Minibinder mutations against the UPF0102 protein GX494_10525

A helix tyrosine, lying beside the edge of a β-sheet, was the landmark of the site on the target, the UPF0102 protein GX494_10525 from Eubacteriales. All structures and binding outcomes described here were computed, not measured.

Target sequence, possibly a single domain: MERKRMGELGEKLAADYLKKNNCRILGKNYRAGRLGEIDLIVSDNSTISFIEVKTRTGKKYGTPAEAVTYTKQKTIRRAAMCFLKDNGLVDSPVRFDVIEIMLAKDGNVLSISHIKNAF

Starting minibinder, 94 residues: MSIKEFIEKYMMKELEELVEFYEENGESKEIVKPIAFPVSREIFEELKKDAGGKEEAEVRMRARVKGKERDPKVRVQLIEFSDGKFYVFINLER

Computed backbone of the complex, before any changes:
Amino acid sequence: MERKRMGELGEKLAADYLKKNNCRILGKNYRAGRLGEIDLIVSDNSTISFIEVKTRTGKKYGTPAEAVTYTKQKTIRRAAMCFLKDNGLVDSPVRFDVIEIMLAKDGNVLSISHIKNAF
Amino acid sequence: MSIKEFIEKYMMKELEELVEFYEENGESKEIVKPIAFPVSREIFEELKKDAGGKEEAEVRMRARVKGKERDPKVRVQLIEFSDGKFYVFINLER
């Protein structure tokens, strides 16, 4: 329960952050049937960015985020292609990003890391 | 209160760590690590007023890292999240 609620908070905060950084939200929690799921999809200028959101609790100066596994990367890429096809965007430039949100135990944001072209 | 005074009073440790991080890891556009500090709505509005009503500012700061003086350009963002919380984010400007 708490882990699910923390992940939902992180995705909401990431969307808020992206809007303040000149991104337009195209999709949240997009599902391509059984092929996969994408946390956030945004337009960043003319590039479509598919974003994995990682939310952690800890100290401001913690260890680096765990990399997205190769299996997860493949799942995201498959779901991304479905999104592009379904929305007539197959010719659009694309990017795959990671956003890591570090929260204090009290729920305050300690840091937001946006790693562009993470995979 | 000015944005510069706010950073001097509340975020100098964070600024010093940002400077050290970028010196140790080089300058990469693909690594963006702003650090957040929560503020009250009252402080948020004061800082926004100092920024001319904008939610972004750039300030030159003075920082001492490992005994050496630095003059970083600090990018400041004032962000209200949909959960009603207000933050000052800082990062380095290139």

That tyrosine was the target's Y17, on a helix that also presented L13, D16 and K20. In the starting model, the binder's first strand paired with the target strand running from L110 to H114, while its fifth and sixth strands covered the helix and the loop at N108 and V109. Each variant carried one binder mutation and was compared with the best design so far.

1. F81M was strongly disfavored by the calculation. On the binder's fifth strand, F81 had rested against the target's L13, D16, Y17 and I112; with methionine, the complex could not be modelled reliably. A slender, flexible side chain may have filled this largely hydrophobic patch poorly.

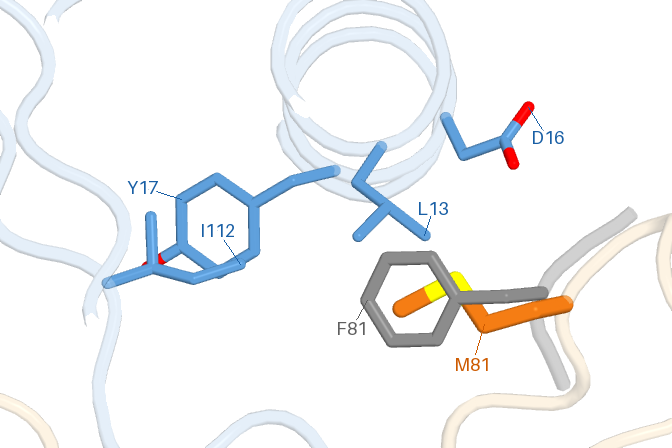
F81M laid onto the earlier pose near target L13, D16, Y17 and I112, with the old side chain gray, the new one orange and target residues blue. In every panel, a dashed line is a polar contact in that particular model; the text goes by what most predictions agree on, which may be fewer bonds.

2. V32L was predicted to be harmless, but no improvement. This first-strand position hydrogen bonded to the target's H114 backbone to backbone, which leucine did equally well. A hydrogen bond appeared between binder E30 and target N117, but valine was retained.

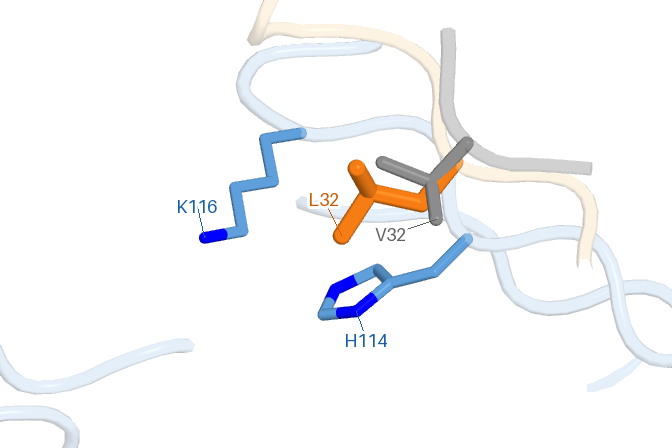
V32L with target H114 and K116.

3. D83L ranked far lower. The binder's loop aspartate had only grazed the target's L13, and the variant had no dependable placement. So slight a contact did not explain the loss; perhaps the loop needed a small polar residue to hold its shape.

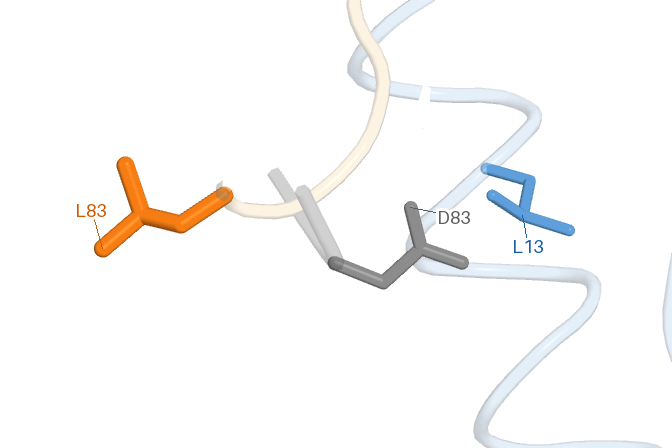
D83L on the earlier pose, beside target L13.

4. A36M made the design much less likely to bind, by the model. A36, in the binder's first strand, had nestled against target V109 while pairing its backbone with L110. No convincing complex emerged with methionine, probably because there was too little room beside the paired strands.

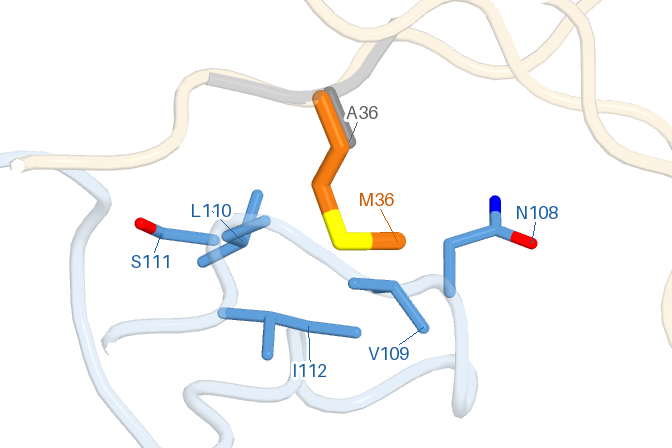
A36M on the earlier pose, along target N108 through I112.

5. E14R was predicted to be harmful. E14, on the binder's first helix, had formed a salt bridge with the target's K60, and the variant's position on the target was uncertain. Reversing the charge plausibly turned attraction into repulsion.

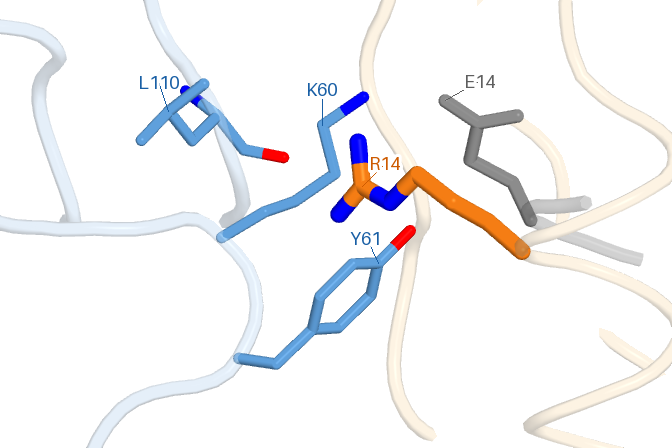
E14R on the earlier pose, with target K60, Y61 and L110.

6. I35M ranked higher and became the best design so far. Isoleucine on the binder's first strand had leaned on target K60, whereas methionine reached Y61, and binder I31 gained contact with target I115. The longer, unbranched side chain may have suited the aromatic ring, a common partner for methionine.

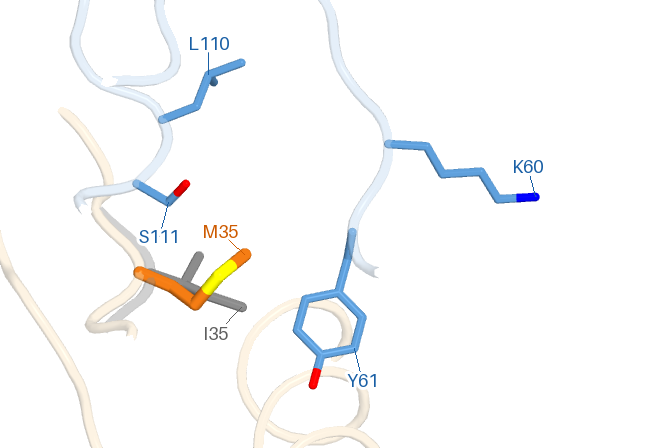
I35M among target K60, Y61, L110 and S111.

7. The calculation strongly disfavored E30V. In the loop just before the binder's first strand, E30 had lain against target K116, paired with its backbone and hydrogen bonded to N117. Valine left the binding mode unresolved. A nonpolar, β-branched residue may have fitted badly in this polar setting.

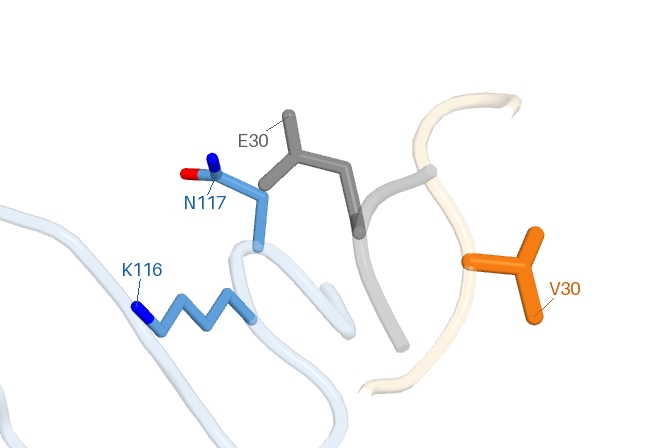
E30V on the earlier pose, near target K116 and N117.

8. Y87F was predicted to be very harmful. From the binder's sixth strand, Y87 had covered the target's N108 and V109 and hydrogen bonded to N108 and the V109 backbone. The variant could not be placed with confidence. Since only the hydroxyl was removed, its hydrogen bonding probably anchored the ring to this loop.

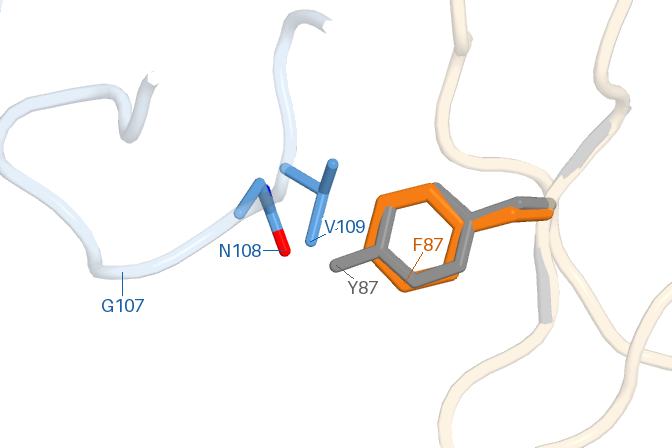
Y87F on the earlier pose, with target G107, N108 and V109.

9. E30Q ranked much lower too. Glutamine had nearly the shape of the glutamate that met target K116 and N117, yet it gave no trustworthy complex. Losing a negative charge beside the lysine might have mattered in this design, but the contacts could not establish that.

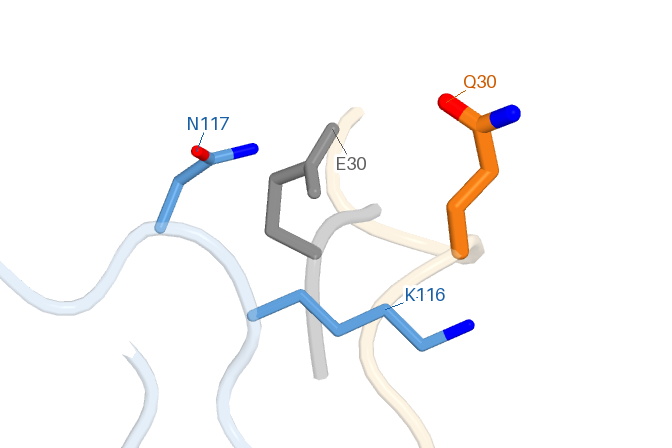
E30Q on the earlier pose, beside target K116 and N117.

10. V32E was strongly favored by the calculation and was carried forward with I35M. Glutamate made the same backbone hydrogen bond to target H114 as valine, so the contacts did not account for the gain. A charged side chain may have suited this position near H114 and K116 better than either valine or leucine.

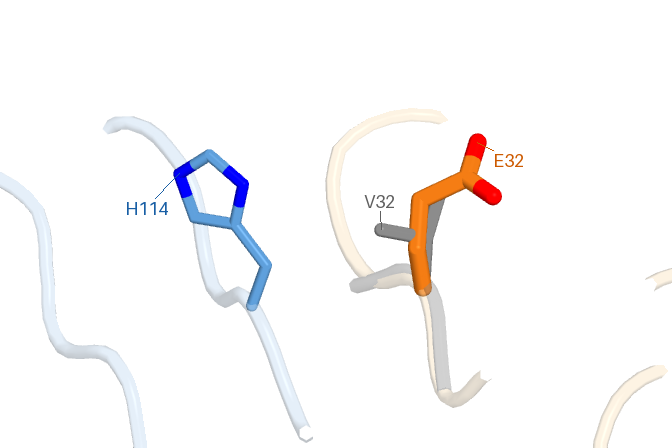
V32E opposite target H114.

11. With D83F, the model found binding far less likely. Aspartate had brushed target L13, but phenylalanine made no lasting contact. The binder shifted, its I31 and K33 left target I115 and S113, and its K85 lost the hydrogen bond to N108. As with leucine, a bulky hydrophobic residue seemed to unsettle this loop.

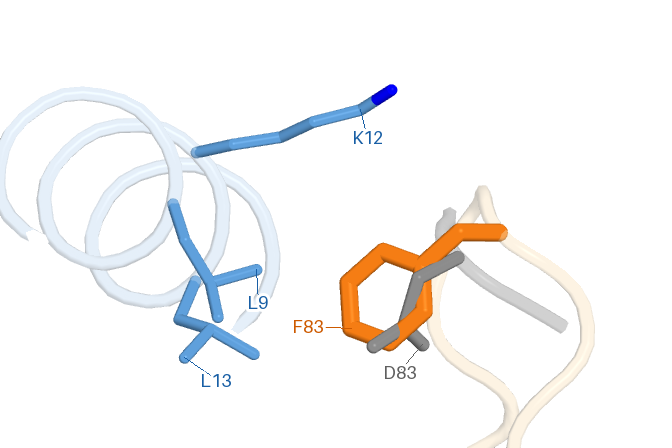
D83F near target L9, K12 and L13.

12. E30N left the ranking essentially unchanged and was not adopted. Asparagine kept the backbone pairing and side-chain contact with target K116, and traded the N117 hydrogen bond for one to the K116 backbone. That alternative bond may explain why it was tolerated when glutamine and valine were not, although the binder now also carried E32.

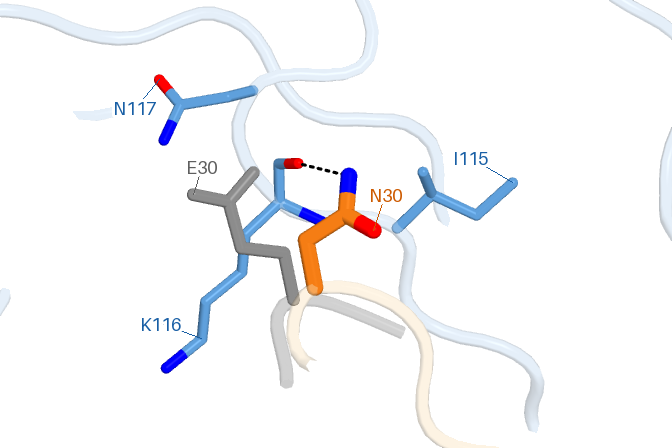
E30N with target I115, K116 and N117.

13. P34A was predicted to be helpful and joined the best design so far. Proline, in the binder's first strand, had touched target Y17 and paired with the backbone of I112. Alanine kept the pairing but gave up Y17, and binder K33 lost contact with target S113. The gain may have come from the backbone, since alanine restored an amide hydrogen and could adopt more regular strand geometry.

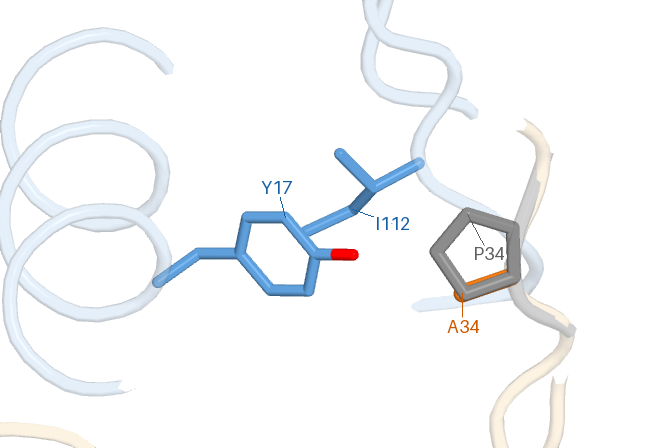
P34A between target Y17 and I112.

14. E20I ranked about level and was not kept. Neither residue at this site on the binder's first helix engaged the target consistently. Elsewhere, binder E14 regained its salt bridge with target K60 and binder R75 hydrogen bonded to target N21, without predicted benefit.

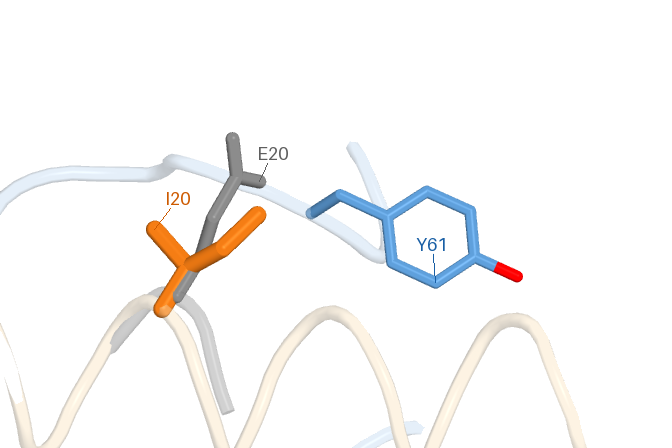
E20I with target Y61.

15. K85S was heavily disfavored by the calculation. The lysine on the binder's sixth strand had hydrogen bonded to target N108. In the variant the binder moved, serine only skimmed the target's own K85, and binder Y87 and F89 lost their nonpolar contacts with N108 and V109, respectively. Serine was presumably too short to hold that loop.

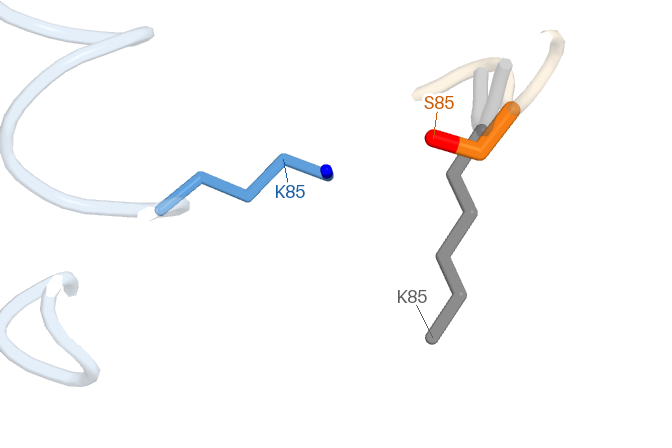
K85S near the target's K85, with the old binder laid onto the new pose.

16. By the model, F81L was about as likely to bind as the best design so far, and phenylalanine stayed. Leucine kept contact with target L13 and D16 but not Y17. Binder D83 settled against L13, while binder Y87 lost its hydrogen bond to N108. An aromatic ring thus seemed dispensable here; branched leucine may have filled the patch better than methionine, though that was tried in an earlier design.

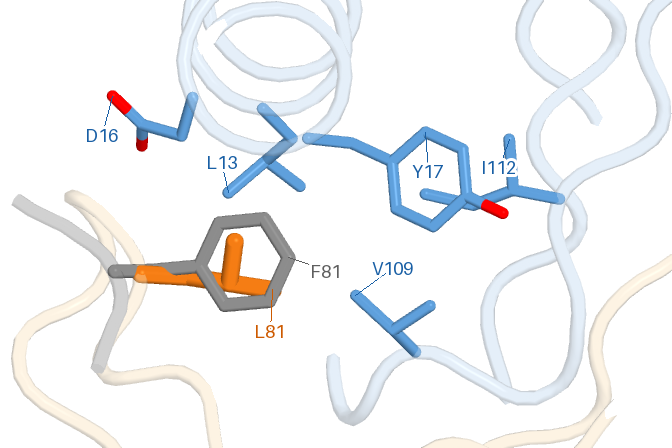
F81L with target L13, D16, Y17, V109 and I112.

17. Q77Y ranked lower. Like glutamine, tyrosine on the binder's fifth strand hydrogen bonded to target N21, and it also lay against that residue. However, binder I79 lost contact with target Y17, suggesting that the bulky ring disturbed more useful packing nearby.

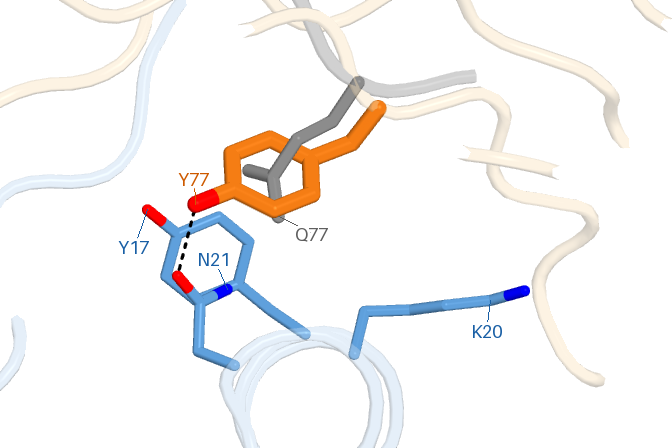
Q77Y beside target Y17, K20 and N21.

18. E55W was predicted to be neither helpful nor harmful and was set aside. The binder's loop glutamate had formed a salt bridge with target K20, which tryptophan scarcely reached. Binder R75 gained a hydrogen bond to target N21, so the bridge was perhaps dispensable or compensated for.

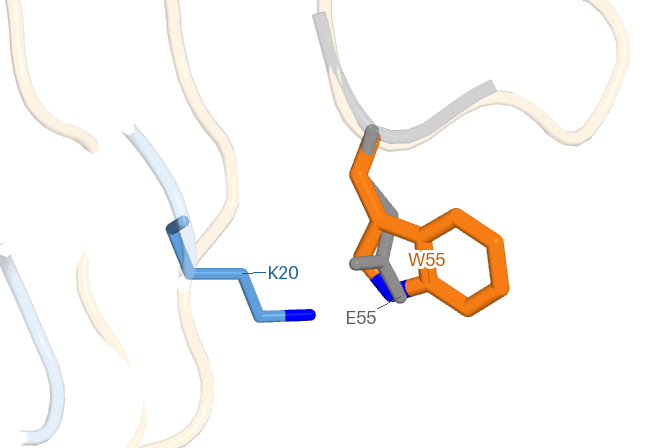
E55W next to target K20.

19. The calculation disfavored A34L. Leucine preserved the backbone pairing with target I112 and reached Y17, while binder A36 gained contact with L110. But binder I79 and F89 both lost Y17, as though leucine had crowded them out. Like proline, it touched the tyrosine yet ranked below alanine.

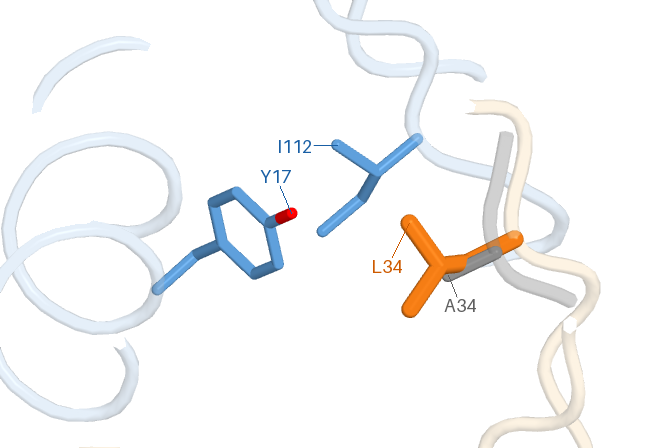
A34L with target Y17 and I112.

The best design overall combined V32E, P34A and I35M. It ranked far above the start, and its interface was predicted with confidence.

Final sequence: MSIKEFIEKYMMKELEELVEFYEENGESKEIEKAMAFPVSREIFEELKKDAGGKEEAEVRMRARVKGKERDPKVRVQLIEFSDGKFYVFINLER

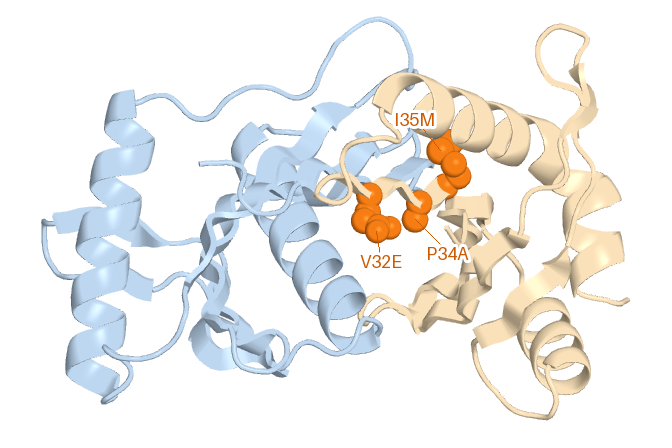
The final complex, with the target pale blue, the binder pale orange and side chains that differ from the start as orange spheres.

The predictions favored a binder that extended the target's sheet, with binder residues 30, 32, 34 and 36 pairing with the backbones of target K116, H114, I112 and L110. Along that strand they preferred glutamate at 32, small alanines at 34 and 36, and methionine at 35, which ended up against target S111. Position 30 accepted glutamate or asparagine, but not valine or glutamine where those were tried.

Beside the strand, binder I79, F81 and F89 formed a hydrophobic cover over the target's Y17, with leucine also tolerated at 81. The target's N108 loop called for polar partners, namely the long lysine at binder position 85 and the tyrosine hydroxyl at 87. The predictions argued against methionine at binder position 81, large hydrophobic residues at 83, arginine at 14, and extra bulk at 34, 36 or 77, particularly where it drew I79 or F89 away from the target's Y17.